The binder, a nanobody, covered a largely hydrophobic surface of a DUF2922 domain-containing protein from Pectinatus, made up of one face of a helix and the strands and loops beside it. All structures and binding effects described here were predicted computationally, and none is an experimental result.

Target sequence: MAATKKLQMVFALEDGKKLTYSLSNPKDGITKAEVEAAMNSMITNNIVSKNGVAASTIAEAYVRTTENVELA

Starting nanobody: QVQLQESGGGSVQAGGSLRLSCVASGSTSNIVSVDWYRQAPGKQRELVAGIFSIGFIYYGDFVKGRFTISRDNAKNTVYLQMDSLKPEDTAVYYCAANVLLPSGGLEKYWGHGTQVTVSS

Structure prediction before any mutation:
Amino acid sequence: MAATKKLQMVFALEDGKKLTYSLSNPKDGITKAEVEAAMNSMITNNIVSKNGVAASTIAEAYVRTTENVELA
Amino acid sequence: QVQLQESGGGSVQAGGSLRLSCVASGSTSNIVSVDWYRQAPGKQRELVAGIFSIGFIYYGDFVKGRFTISRDNAKNTVYLQMDSLKPEDTAVYYCAANVLLPSGGLEKYWGHGTQVTVSS
């Protein structure tokens, strides 16, 4: 397999800083709606924080694809 | 409506293992996550682990690699494998499902709990 995919879930913390959680090998066809629902649940359950500062909102979410292309 | 049924609780000696099960039934297609919580007498309920429909898994800090959450999609069942149990793990363990509503909000449904007792 030459390509890898990572779901990037970027949270905005209450102090204005950002925190990213990455998920390897997200399912094909993953939707914005289901990712945002999961991220909102993480915020509501207060499981996203850094140095005692909790996440407050979703900043962004996207899938990053990385591929190593062999040279001929 | 989502109904949750926990099982697998019981008494073990310290260092022992238990596997908890949480079976979901009813309108399960909009479950965003299933979480395990625990509550010891006189303490606040605390998050143990969660597994999200998108595949993300989360553990509370106190777990320290001792517990493993997993899912069998064919059975609508989430498991919590608990190894290296300590007396401080004694609690009632609850599963909870977070369900996405048509409004875009989340609603949490709770099981009735299963007792885990770890004796020294």

Residues are numbered sequentially along each chain, not by an antibody scheme. At the start, the binder's CDR2 made most of the contact through F52, I54, F56 and Y58, while V32 in CDR1 and L100 and L106 in CDR3 lay against the helix. Each round edited the best design so far and was compared with it.

In round 1, V32M/F56L was predicted to be harmful. V32 had rested on the target's A37 and A38, and the F56 ring on its M9, Y21 and M42. The variant could not be placed reliably, perhaps because methionine crowded the helix or leucine covered less than the ring.

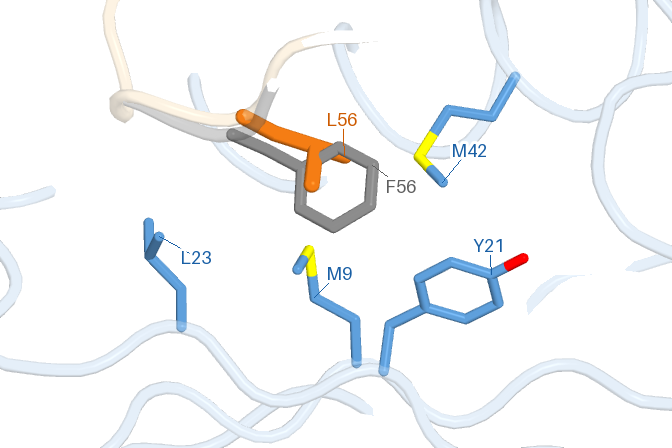
F56L near target M9, Y21, L23 and M42, with the old side chain gray, the new one orange and the target's residues blue. These views use one predicted model apiece and draw its polar contacts as dashes; a bond that most other predictions lack is treated as absent in the text.

Round 2 tried S33Y/F52H, which was expected to hurt. S33 had only grazed target S41, whereas F52 had lain across target A38, M42 and I47. No dependable pose emerged, and a polar histidine may have suited that greasy patch poorly.

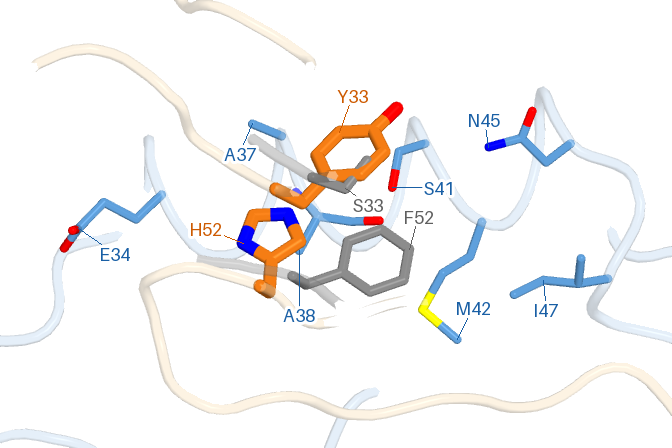
S33Y and F52H near target A38, S41, M42 and I47.

V32I/S33E, in round 3, was computed to be favorable and was carried forward. I32 kept target A37 but not A38, and the longer E33 hydrogen-bonded to target S41. Elsewhere, S53 gained a hydrogen bond to target E34, I54 reached target L23, and F52 traded target I47 for S41, while L100 and L106 lost their packing on the helix at A37 and S41. The new polar contacts plausibly outweighed those losses.

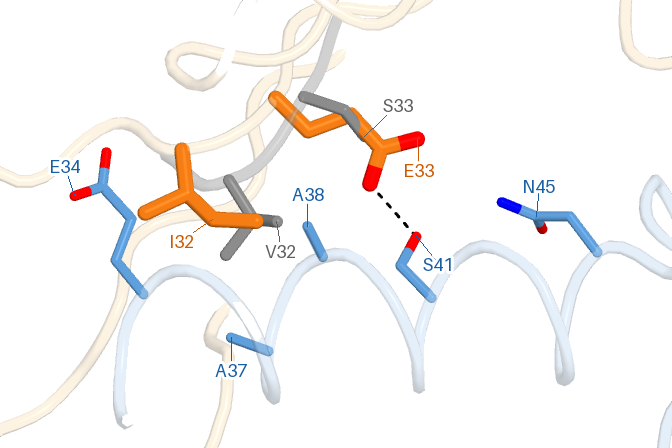
V32I and S33E near target A37, A38 and S41.

Round 4 brought F52I/I54Y, predicted to be very harmful. F52 had covered target A38, S41 and M42, and I54 had nestled among target L7, M9, L23, I30, E34, V35 and A38. The binding mode became uncertain, possibly because tyrosine was too large for that hollow or isoleucine too small to replace the ring.

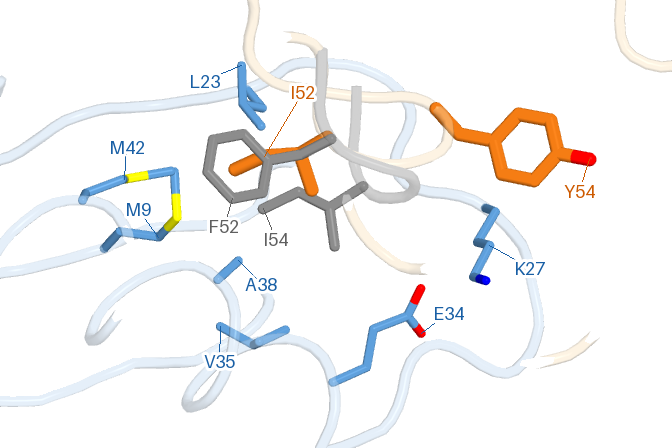
F52I and I54Y, overlaid on the earlier design's pose, near target M9, L23, E34, A38 and M42.

F56Y/Y58I was expected to hurt badly in round 5. F56 had contacted target Y21, L23 and M42, and Y58 had leaned on target I47. With no trustworthy pose to inspect, a buried hydroxyl at 56 and a shorter reach at 58 remained only possible causes.

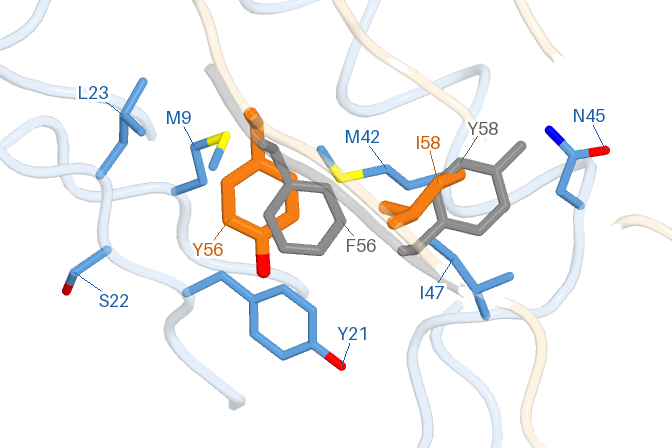
F56Y and Y58I near target Y21, L23, M42 and I47.

In round 6, F56W/L106Y was computed to be unfavorable. Tryptophan kept the contacts of F56 and added target M9. Y106 packed on target A37 and N40 and hydrogen-bonded to N40, where leucine had only brushed A37. These richer contacts did not explain the outcome.

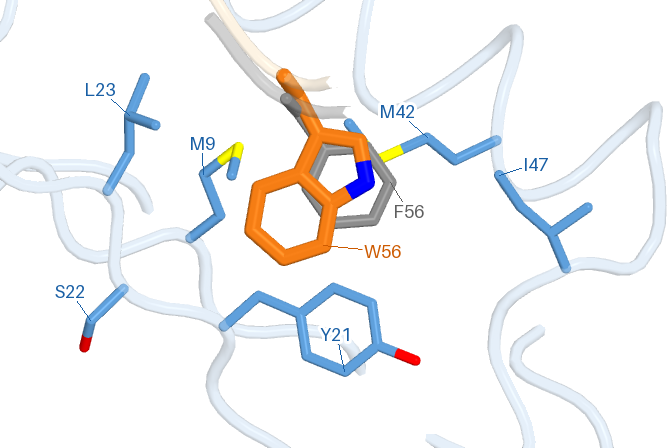
F56W near target M9, Y21, L23 and M42.

The edits of round 7, E33V/I57T, were predicted to do considerable harm, and left no convincing pose. Valine could not replace the hydrogen bond from E33 to target S41. I57 had made no lasting target contact, though changing it could have disturbed CDR2.

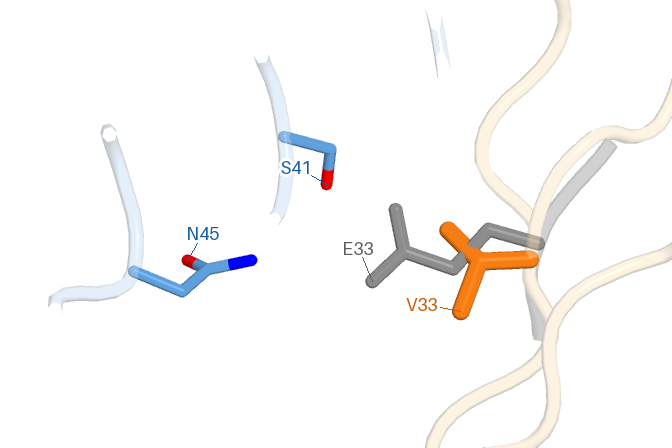
E33V near target S41 and N45.

Round 8 introduced F52D/Y58K, which was expected to hurt. The binder took a different pose: D52 left target A38, S41 and M42 to pack against and hydrogen-bond with target Y21, and K58 left target I47 for the backbone of N46. Charged side chains seemed ill suited to the original hydrophobic seat.

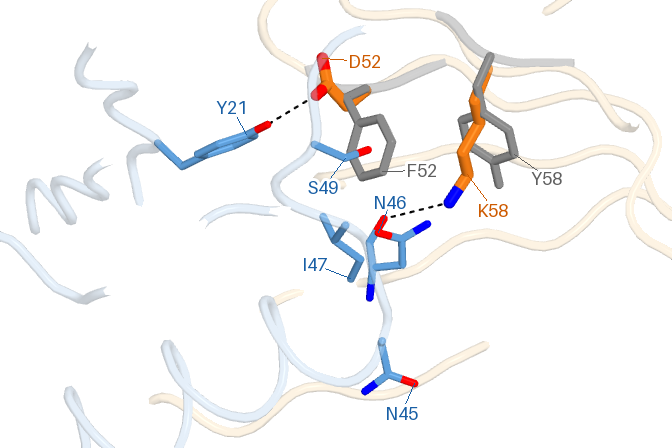
F52D and Y58K, with the old binder overlaid on the new pose, near target Y21, N46 and I47.

For round 9, I32V/L100I was computed to be unfavorable. The restored valine touched target E34 as well as A37, and I100 sat on target A33 as leucine had. The contacts offered no clear reason.

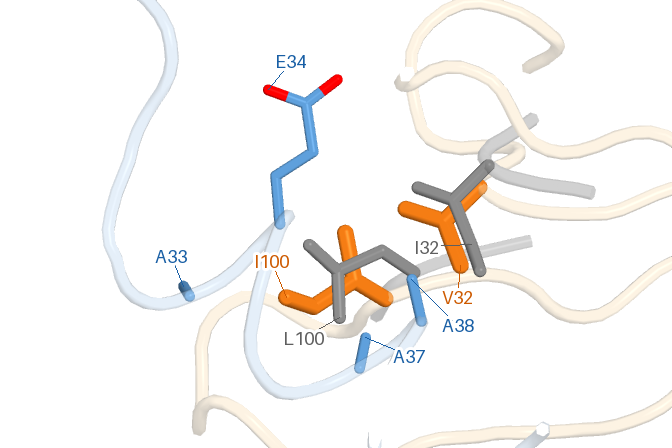
I32V and L100I near target A33, E34 and A37.

D35Y/G55I, in round 10, was predicted to be strongly harmful. The binder's D35 had no persistent target contact and G55 only skimmed target L23, yet the pose became unreliable. Glycine permits turns that branched residues resist, so CDR2 may have been distorted, although the bulky Y35 could also have been responsible.

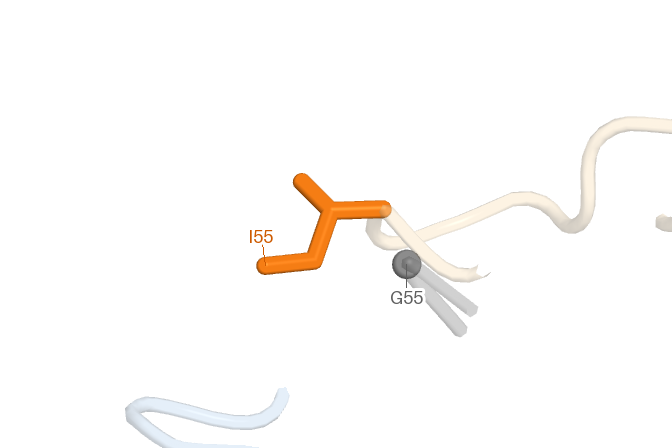
G55I, with no target residue close enough to be drawn.

Round 11 tested I32N/Y58M, which was expected to help and became the best design so far. Where I32 had touched target A37, N32 packed on target E34 and hydrogen-bonded to its backbone. The flexible M58 kept target I47 and added N45. L100 gained target E34 and L106 regained packing on the helix at A37, while I54 lost target M9. Either edit, or both, could have supplied the benefit.

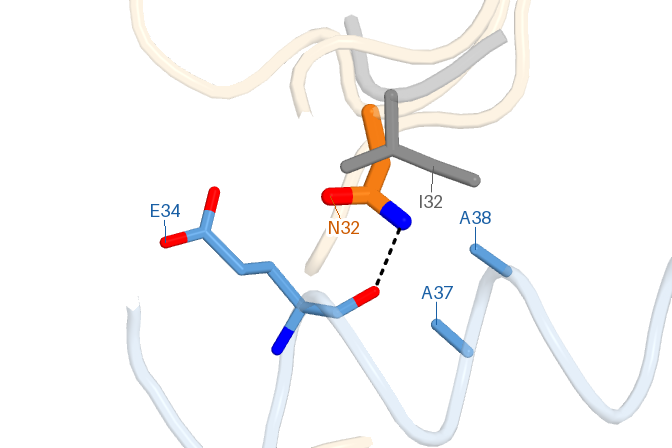
I32N near target E34, A37 and A38.

In round 12, F52G/L100Y was computed to be highly unfavorable, and the binder could not be positioned with confidence. Glycine removed the ring that had covered target A38, S41 and M42, probably leaving a gap. Tyrosine also added bulk where L100 had met target A33 and E34.

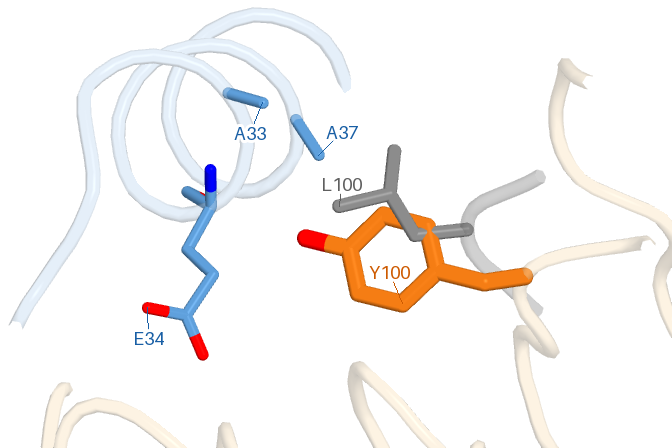
L100Y near target A33, E34 and A37.

F52Y/G55A was predicted to be harmful in round 13. Y52 kept the contacts of phenylalanine and hydrogen-bonded to target S41, while A55 lost glycine's faint touch on target L23. I54 gained target M9 and F56 gained target L23, but N32 lost its bond to the target's E34 backbone, which may have mattered more.

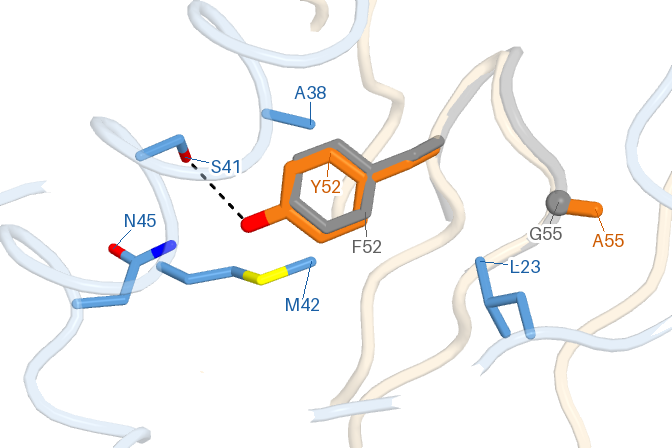
F52Y and G55A near target L23, A38, S41 and M42.

Round 14 combined E33L/F52H and was expected to hurt severely. Leucine could not hydrogen-bond to target S41 as E33 had, and histidine put polar atoms where F52 had met target A38 and M42. Either change might account for the lack of a credible pose.

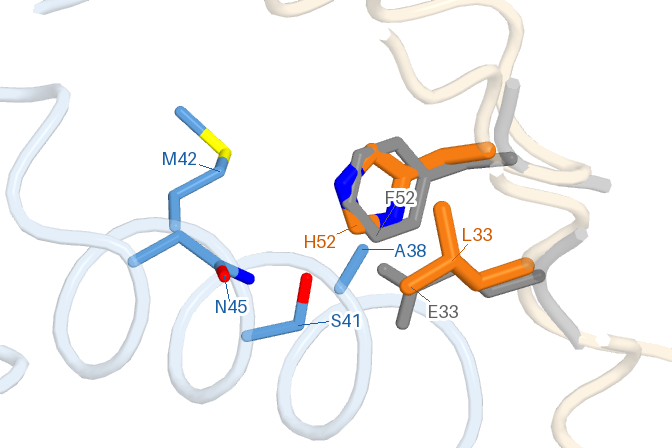
E33L and F52H near target A38, S41 and M42.

With E33H/L100V, round 15 was computed to be markedly unfavorable. Histidine preserved the hydrogen bond to target S41, but the shorter V100 gave up target A33 and E34 and scarcely reached A37. N32 also stopped packing on target E34, though I54 regained target M9. A looser hold on this end of the helix was a plausible cause.

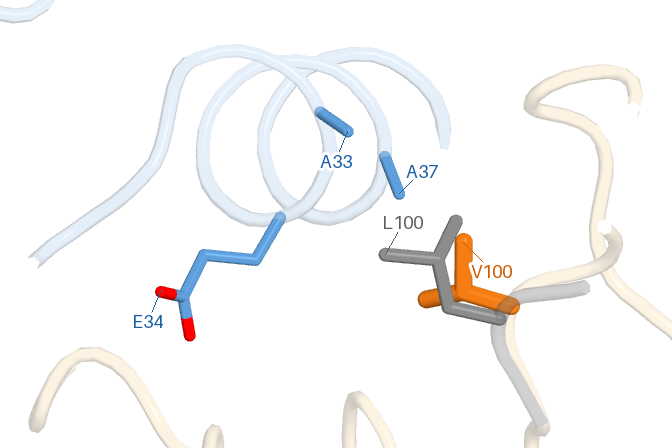
L100V near target A33, E34 and A37.

In round 16, N32K/F52L was predicted to be very harmful. K32 still touched target E34, but lost the backbone hydrogen bond and put a positive charge near target K27. L52 kept target A38 while losing S41 and M42. L100 lost target E34, and I54 picked up target M9. Repulsion and thinner packing may both have contributed.

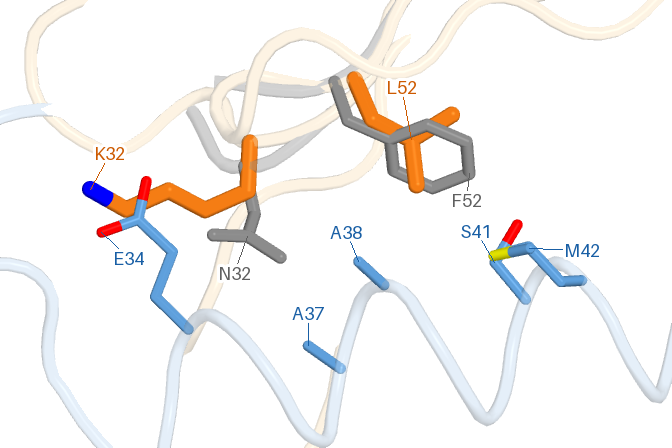
N32K and F52L near target E34, A38, S41 and M42.

L100F/L106I, in round 17, was expected to hurt. F100 added target A37 to leucine's contacts with A33 and E34, while I106 only grazed the A37 that L106 had rested on. N32 lost its bond to the target's E34 backbone, suggesting that the larger ring had shifted its neighbors.

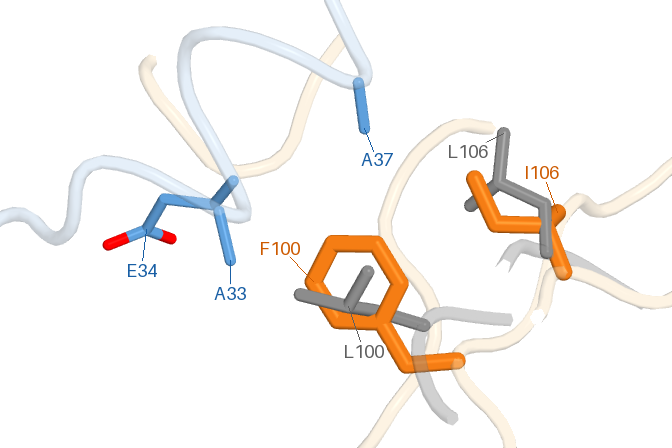
L100F and L106I near target A33, E34 and A37.

Round 18 made S53K/L106I, which was computed to be favorable and was kept. Serine's hydrogen bond to target E34 gave way to a lysine that lay along E34 and formed a salt bridge with it. I106 packed on target A37 as leucine had, and I54 lost target A38. The charge pairing was the likelier source of the gain, although neither edit was tested alone.

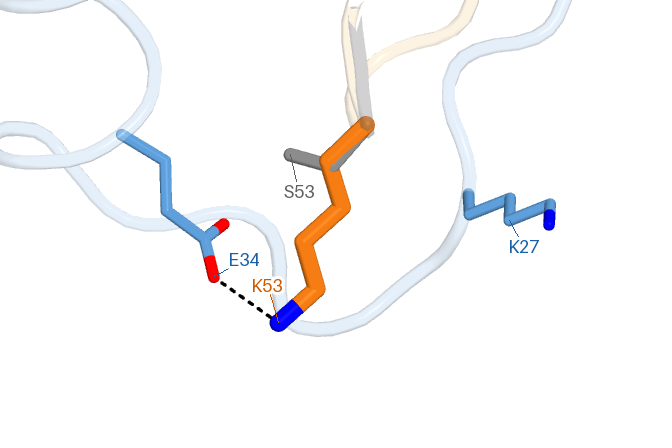
S53K near target K27 and E34.

In round 19, F52L/K53H was predicted to do substantial harm. L52 kept target A38 and M42 but lost S41, and H53 exchanged the salt bridge with target E34 for a hydrogen bond to target K27. N32 lost its packing on target E34, I54 gained target M9 and A38, and F56 traded target M9 for I47. The new contacts apparently did not make up for the lost ring and charge pair.

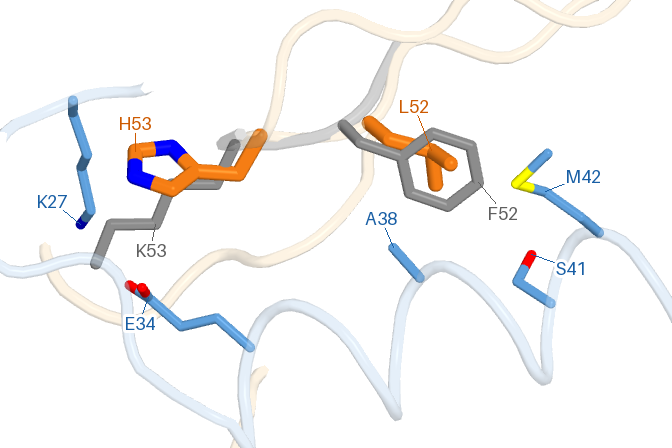
F52L and K53H near target K27, E34, A38, S41 and M42.

The best design overall came from round 18 and differed from the start by V32N/S33E/S53K/Y58M/L106I. It was predicted to be far more favorable than the starting nanobody, with a confidently modelled interface.

Final nanobody: QVQLQESGGGSVQAGGSLRLSCVASGSTSNINEVDWYRQAPGKQRELVAGIFKIGFIMYGDFVKGRFTISRDNAKNTVYLQMDSLKPEDTAVYYCAANVLLPSGGIEKYWGHGTQVTVSS

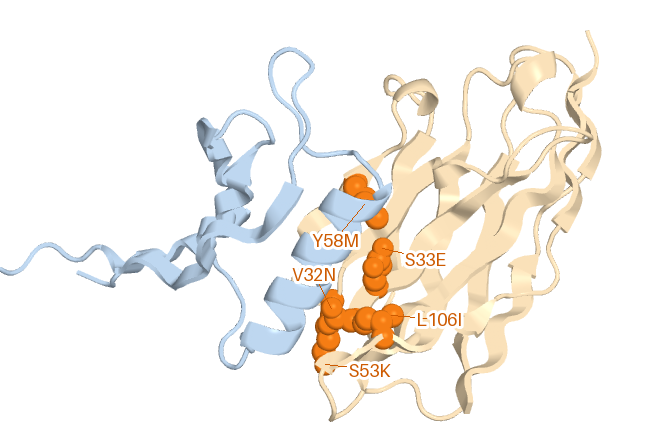
The whole final complex, with the target pale blue, the binder pale orange and the side chains that differ from the start as orange spheres.

The predictions favored a hydrophobic center with polar anchors along the target's helix, though paired edits left each position's share uncertain. At the center, the binder did best with F52 over target A38, S41 and M42, F56 against target M9, Y21 and M42, and a flexible M58 across target M42, N45 and I47. Target E34 gathered the other main contacts: a small polar N32 bonded to its backbone, a positive K53 paired with its side chain, and an aliphatic I54 lay against it. The binder's E33 supplied a hydrogen bond to target S41, while the medium-sized aliphatic L100 and I106 covered target A33, E34 and A37. In the framework, L47 touched target N45, and R71 remained near the like-charged target K27.

The changes to avoid, on these predictions, were replacing F52, F56, I54, G55 or L100, giving up glutamate at binder position 33, and bringing more positive charge toward target K27. Larger aromatics sometimes added contacts, but the variants carrying them were still computed to be unfavorable.